# Recognition of a protein adenylyltransferase by a helical minibinder

The target is a protein adenylyltransferase, a type of enzyme that attaches AMP to proteins.

Target sequence, which may represent a single domain: MENLTKEIILEEIEKNKQTLKKLGVKTLTLFGSFARDEQKKSSDIDFLVEFEEGRGLFDDYMGALHFLEELFNKKIDLVKPHLVKNALKPYILEGVKYDTKI

Starting binder, 83 residues: GGLAAFSAEDVRELAKTDPEFRLLMRAIVKLLKGEKVSKEDYKKAKKALEHNDRIHEAFGFIYRVDRELGKKLVEVAKEILAQ

Structure prediction before any mutation:
Amino acid sequence: MENLTKEIILEEIEKNKQTLKKLGVKTLTLFGSFARDEQKKSSDIDFLVEFEEGRGLFDDYMGALHFLEELFNKKIDLVKPHLVKNALKPYILEGVKYDTKI
Amino acid sequence: GGLAAFSAEDVRELAKTDPEFRLLMRAIVKLLKGEKVSKEDYKKAKKALEHNDRIHEAFGFIYRVDRELGKKLVEVAKEILAQ
């Protein structure tokens, strides 16, 4: 039974950065229980996604979601920035941001 | 634990308040039943899919809670986008 952690998630994202770029992903911010090292076996992985300008329509969003679910074999909560509820904003600010351009 | 980004309650609220979501879901249900969808409704459904971020997150929620249903709905959505 694998122990998925914040560090493993970030390593896998870096390893697959070219696929994320092809899907139009500019940044991924890991937040929630995995970002706080409080995850359980049943925990979803929470990401805020930013897409490149002119990207991030249905196919890009669902493609990124599908890719991340296949990569981690876990349920993914994939959030777009302008739909972020006010209650989530502090958790996202304390999250770990990955930028595909680096 | 904690707050969900998009929830079942958000889907119910979307269904109540977003005419694009309602039109899209009616089109999808018709297609799943093998019923015809008008050219006008295809065009409206396609626009909703392409541009409505709340619809995107609703599909994401469904995919997260019921992956097989989510996959089926995405297949139908792709057929709509191809029109």

The site on the target combines a helix, a strand and nearby loops. The helix presents a hydrophobic face of Phe58, Tyr61, Met62 and Leu65, which gives way to the polar His66 and Glu69. The strand carries Asp77 and Val79, with Asp44 and Lys75 in neighbouring loops, and leads on to Lys80, His82, Leu83 and Leu88.

The binder meets this surface mainly through its fourth helix. Its third and fifth helices add contacts with the target helix, while its N-terminal loop reaches the strand and target Leu88.

All structures and binding effects described here are computed predictions rather than measurements. Each variant is made from the current lead, the best design up to that point, and is compared with it.

## The hydrophobic face and its borders

In comparison to the starting design, the binder carrying G60V shows a large loss of predicted affinity. Binder Gly60, in the fourth helix, only grazes target Tyr61, Met62 and Leu65. With valine there, no reliable bound arrangement emerges. Glycine probably lets the two helices approach more closely than a branched side chain allows.

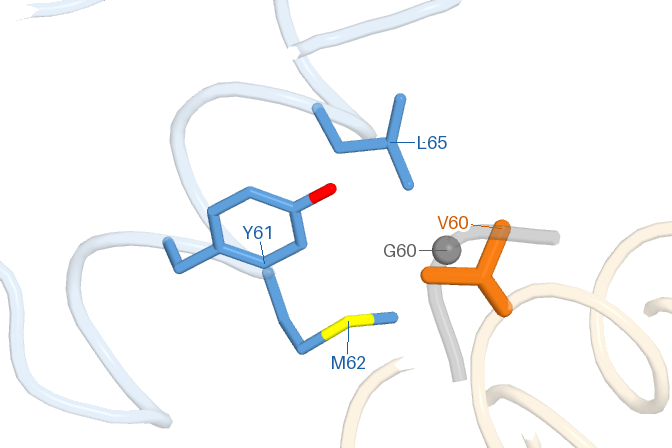
The G60V change, with the old residue in gray, the new side chain in orange and target Tyr61, Met62 and Leu65 in blue. Throughout, dashed lines are the polar contacts of just the one model drawn; some don't hold up in repeat predictions, and the text doesn't count them.

In the F59V+A77W variant, predicted recognition of the target is far poorer than in the starting design. Binder Phe59 originally rests against target Phe58 and Met62, and Ala77, in the binder's fifth helix, also meets Phe58. The variant cannot be placed on the target with confidence. Valine may leave a hollow and tryptophan may crowd the target's ring, but their effects cannot be separated.

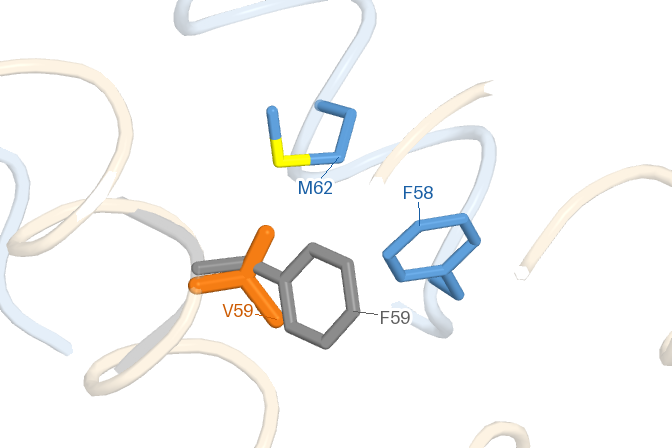
The F59V change beside target Phe58 and Met62.

With L3Y+E50N+V74E, the binder is expected to bind more tightly. In the N-terminal loop, Tyr3 keeps leucine's contact with target Leu88 but loses Ala87. In the third helix, Asn50 settles against target Leu57, which glutamate only brushed, and binder His51 joins it. Glu74 retains valine's contacts with target Phe58 and Met62 and adds a hydrogen bond to His66, while binder Tyr63 loses touch with Met62.

Glutamate plausibly suits this border because its methylene groups can cover nonpolar surface while its carboxylate reaches a polar partner. No single change can be credited, however, and all three pass into the current lead.

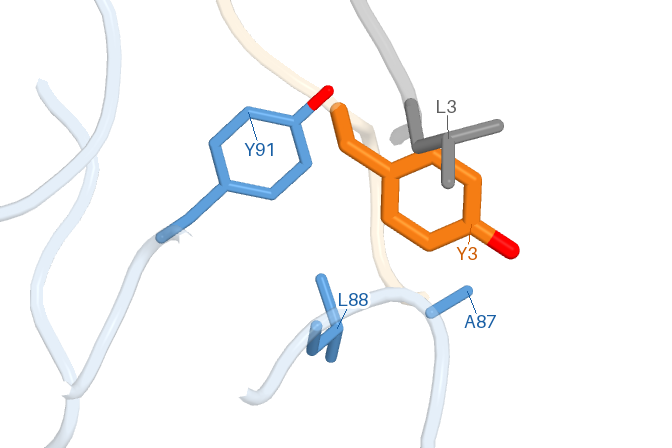
The L3Y change beside target Ala87, Leu88 and Tyr91.

In comparison to the current lead, the binder carrying E57F shows essentially no change in predicted affinity. Binder Glu57 hydrogen-bonds to the backbone of target Lys80 and touches Leu83. Phenylalanine gives up that bond but lies against target Tyr61, Val79, Lys80 and Leu83, while binder Tyr63 loses target Leu65. The added packing appears to balance the losses, and the change is not kept.

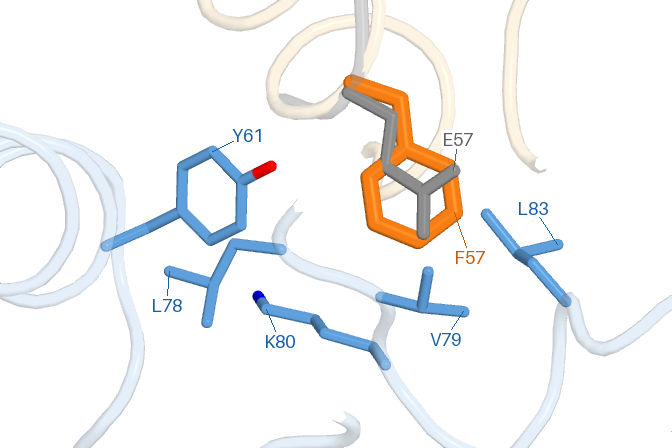
The E57F change among target Tyr61, Val79, Lys80 and Leu83.

## The charged rim

In the F6Y+E74R+L81P variant, modelled recognition is far poorer than in the current lead. Binder position 6 makes no lasting contact with either side chain. Arg74 still covers target Phe58 and Met62, but exchanges the His66 hydrogen bond for a salt bridge to Asp59. Pro81 loses leucine's contact with Phe58 and may also disturb the end of the binder's fifth helix. Among other shifts, binder Arg64 loses its salt bridge to target Asp44. The new ion pair evidently does not offset the combined cost.

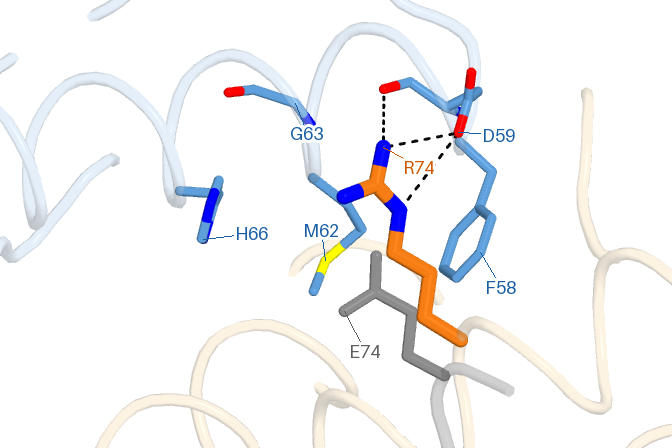
The E74R change near target Phe58, Asp59, Met62 and His66.

With Y3F+R64H+L81I, the binder is expected to bind less tightly. Binder Phe3 extends its contacts from target Leu88 to Ala87 and Tyr91, and Ile81 still meets target Phe58. The clearest loss is at binder position 64, where the current lead's arginine forms salt bridges with target Asp44 and Asp77. Histidine, shorter and mostly neutral, engages only Lys75, through packing and a backbone hydrogen bond. Leaving the acidic pair unanswered is a likely cause, though it is not tested alone.

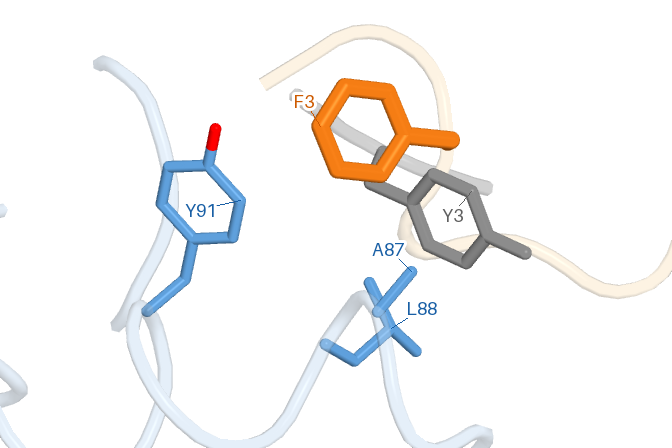
The Y3F change beside target Ala87, Leu88 and Tyr91.

In comparison to the current lead, the binder carrying R54Y+L81R shows a large loss of computed affinity. Binder Tyr54 touches target Leu83 as arginine did, and Arg81 stays against target Phe58 while adding a salt bridge to Asp59. Elsewhere, binder His51 parts from target Leu57, and binder Arg64 from target Asp44. These modest shifts do not readily explain so large a drop.

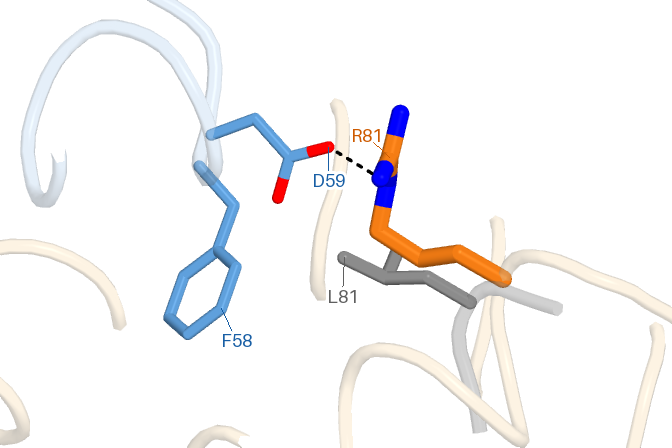
The L81R change beside target Phe58 and Asp59.

In the D53W variant, predicted recognition falls far below that of the current lead. Binder Asp53, in the fourth helix, forms a salt bridge with target Lys80 and touches His82. Tryptophan keeps only His82. Binder Arg54 and Glu57 also lose target Leu83, and binder His51 loses Leu57. The bulky ring seems both to remove a useful charge pair and to displace its neighbours.

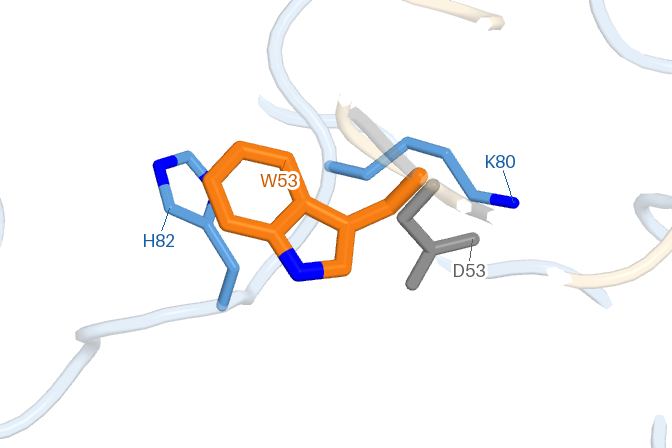
The D53W change beside target Lys80 and His82.

## Around target Leu57, Phe58 and Leu88

With L49R, the binder is expected to bind much less tightly. Leu49, in the binder's third helix, is one of the side chains surrounding target Phe58, and with arginine no dependable complex is obtained. The likely difficulty is fitting a long, charged group into a nonpolar enclosure.

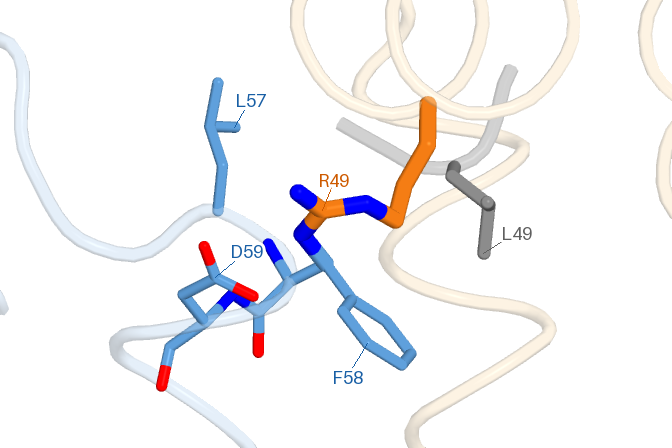
The L49R change near target Leu57, Phe58 and Asp59.

In comparison to the current lead, the binder carrying H56G shows a loss of predicted affinity. Binder His56 lies against target Leu57, Phe58 and Tyr61 and hydrogen-bonds to Lys80, whereas glycine scarcely reaches the surface. Binder Ile55 and Glu57 pick up contacts with the target helix, but Asn50 and His51 release target Leu57. The rearrangement apparently cannot replace a ring that supplies both packing and a polar bond.

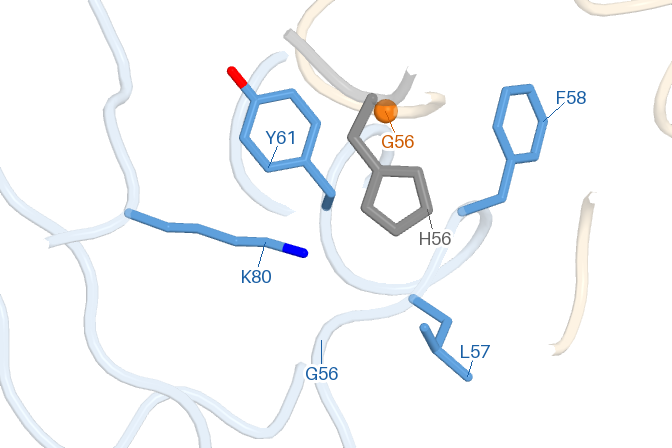
The H56G change among target Leu57, Phe58, Tyr61 and Lys80.

In the G2R+F6L+N50M variant, modelled recognition is much poorer than in the current lead. Binder positions 2 and 6 have no persistent target contact before or after. Met50 only skims target Leu57 and Phe58, where asparagine sat against Leu57, and binder Arg64 loses its packing against target Asp77. The contacts alone leave the size of the loss unexplained.

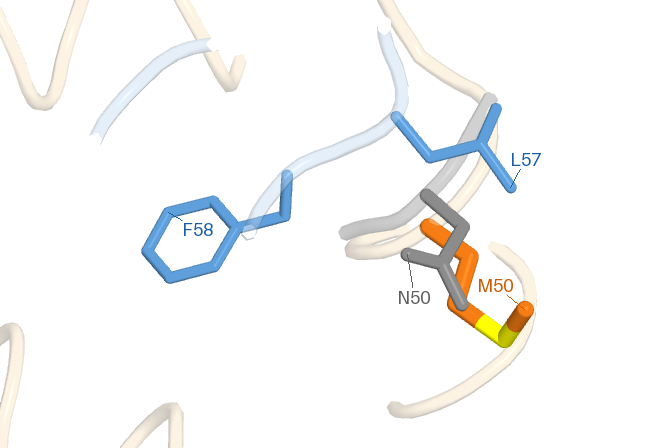
The N50M change beside target Leu57 and Phe58.

With Y3A+D53G+E74D, the binder is expected to bind far less tightly. Each change shortens a side chain that meets the target: binder Tyr3 at Leu88, Asp53 at Lys80 and His82, and Glu74 at Phe58, Met62 and His66. The variant's placement is too uncertain to assign new contacts. Loss of the Lys80 salt bridge would agree with D53W, but any of the three changes may contribute.

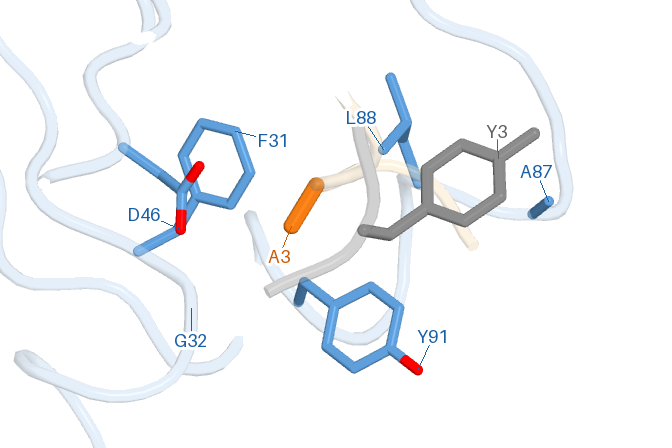
The Y3A change, with the variant laid onto the earlier design's pose, near target Phe31, Ala87, Leu88 and Tyr91.

## Along the strand and the adjoining helix

In comparison to the current lead, the binder carrying E57Q shows a gain in predicted affinity. Binder Gln57 keeps the hydrogen bond to the backbone of target Lys80 and the contact with Leu83, so no new contact accounts for the gain. A neutral amide may simply cost less to withdraw from water than a carboxylate. That would also fit E57F, which removes the charge but sacrifices the bond and comes out about even. Gln57 joins the current lead.

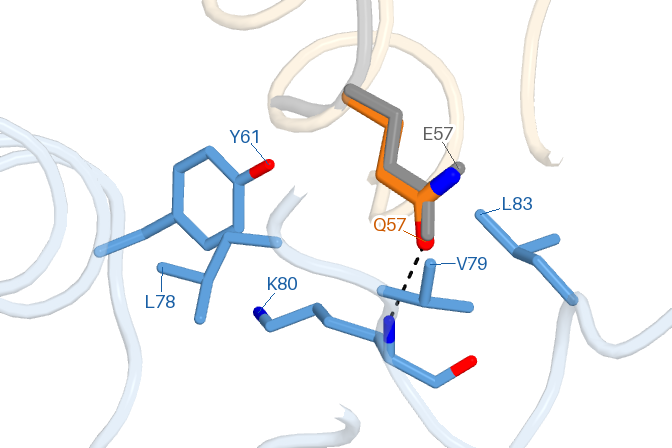
The E57Q change among target Tyr61, Val79, Lys80 and Leu83.

In the Y63W+R64K variant, predicted recognition is improved over the current lead. Binder Trp63 preserves tyrosine's contacts with target His66 and Glu69, including the hydrogen bond to Glu69, and also covers Leu65. Lys64 maintains the salt bridges to target Asp44 and Asp77, though it packs less against the latter. In the binder's loop, Ala4 gains target Phe31 and Ala5 moves from Val79 to Asp77. Broader aromatic coverage with the charge pairing intact may explain the gain, and both changes are carried forward.

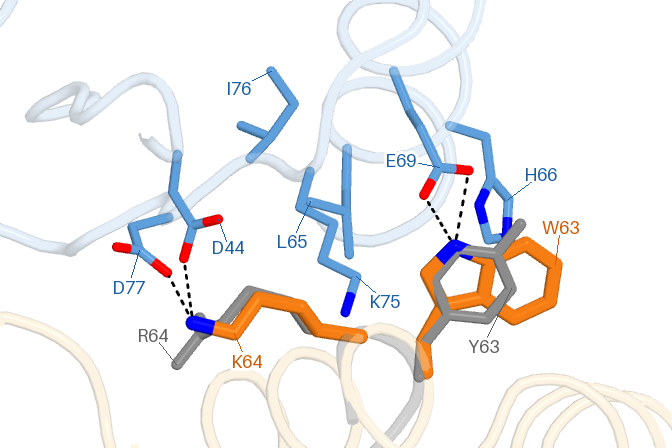
The Y63W+R64K changes with target Asp44, Leu65, His66, Glu69, Lys75 and Asp77.

With A5T+G60Y, the binder is expected to bind much less tightly. Binder position 5 shifts from target Asp77 to Val79. Unlike glycine, Tyr60 presses against target Tyr61 and Leu65 and hydrogen-bonds to Asp77. Other contacts appear along the binder's loop, but Gln57 loses its bond to the backbone of target Lys80. Taken with G60V, this suggests that a larger residue at position 60 wedges the fourth helix out of its preferred seat, although threonine may share the cost.

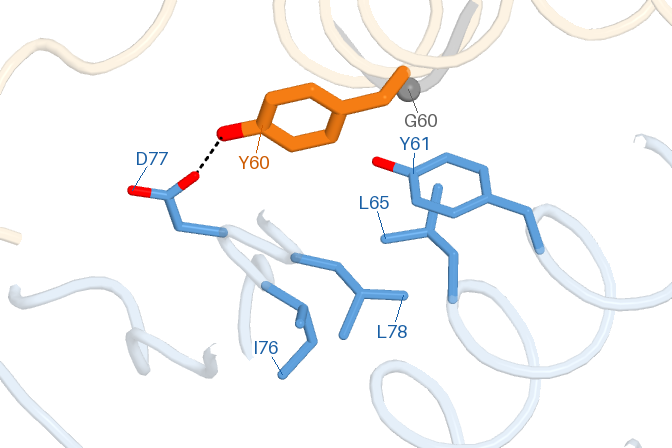
The G60Y change among target Tyr61, Leu65 and Asp77.

In comparison to the current lead, the binder carrying N50K+H51E+E74A shows a large loss of computed affinity. Binder Lys50 still meets target Leu57, but Glu51 almost loses it. Ala74 gives up glutamate's contacts with target Phe58, Met62 and His66, while binder Trp63 gains Met62. Uncovering the target helix probably contributes, though the changes in the third helix may matter too.

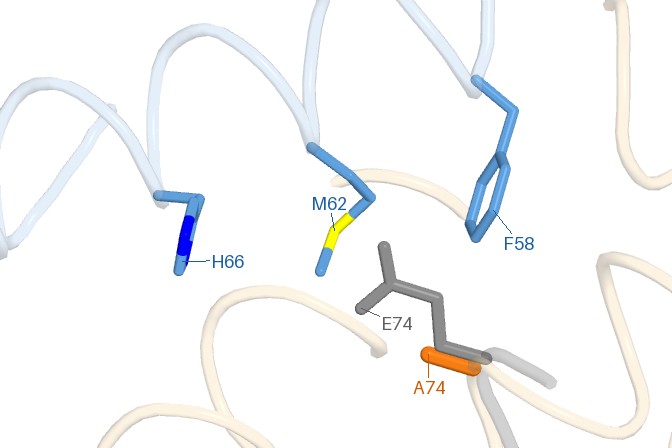
The E74A change beside target Phe58, Met62 and His66.

In the A5L+R54K variant, predicted recognition is about equal to that of the current lead. Binder Leu5 trades alanine's contact with target Asp77 for Phe31, Val79 and Leu88, and Lys54 keeps target Leu83. Binder Gly1 gains backbone hydrogen bonds to target Asp44 and Asp46, while Ala4 loses Phe31. The new contacts may only repay the cost of ordering a flexible loop, and neither change is kept.

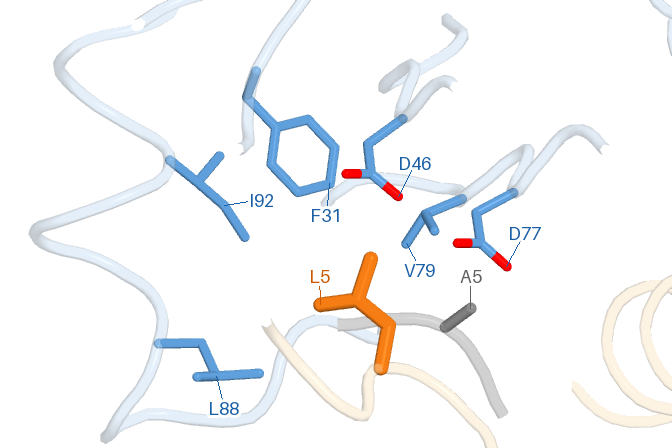
The A5L change among target Phe31, Asp77, Val79 and Leu88.

## The interface as a whole

The best design carries L3Y+E50N+E57Q+Y63W+R64K+V74E and is predicted to bind far better than the starting design, through a confidently modelled interface.

Its sequence: GGYAAFSAEDVRELAKTDPEFRLLMRAIVKLLKGEKVSKEDYKKAKKALNHNDRIHQAFGFIWKVDRELGKKLEEVAKEILAQ

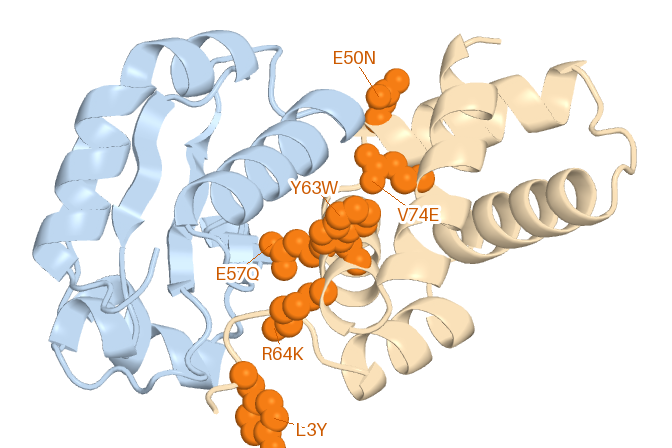
The whole final complex, with the target in pale blue, the binder in pale orange and the side chains that differ from the start as orange spheres.

The predictions favor a binder that encloses target Phe58 with nonpolar side chains, here Leu49, Phe59, Ala77 and Leu81, helped by the ring of His56. They also favor glycine at binder position 60, where the helices appear to come closest. Beside this core, binder position 53 is best served by a small acid paired with target Lys80, and position 57 by a neutral amide bonded to that lysine's backbone.

Other preferences rest on changes made in groups and are less certain. They include a large aromatic at binder position 63 that can hydrogen-bond to target Glu69, a positive charge at 64 facing target Asp44 and Asp77, and a glutamate at 74 reaching across target Met62 to His66. The salt bridges from binder Asp10 to target Lys85 and from binder Arg67 to target Glu69 are present in the best design but untested.

The predictions disfavor bulk at binder positions 53 and 60, arginine at 49, and trimming the side chains that cover the hydrophobic face. Salt bridges to target Asp59 do not rescue the variants that form them, and the extra loop contacts that come with Leu5 bring no evident gain. What this target appears to reward is a close nonpolar fit around Phe58, bordered by well-matched polar partners.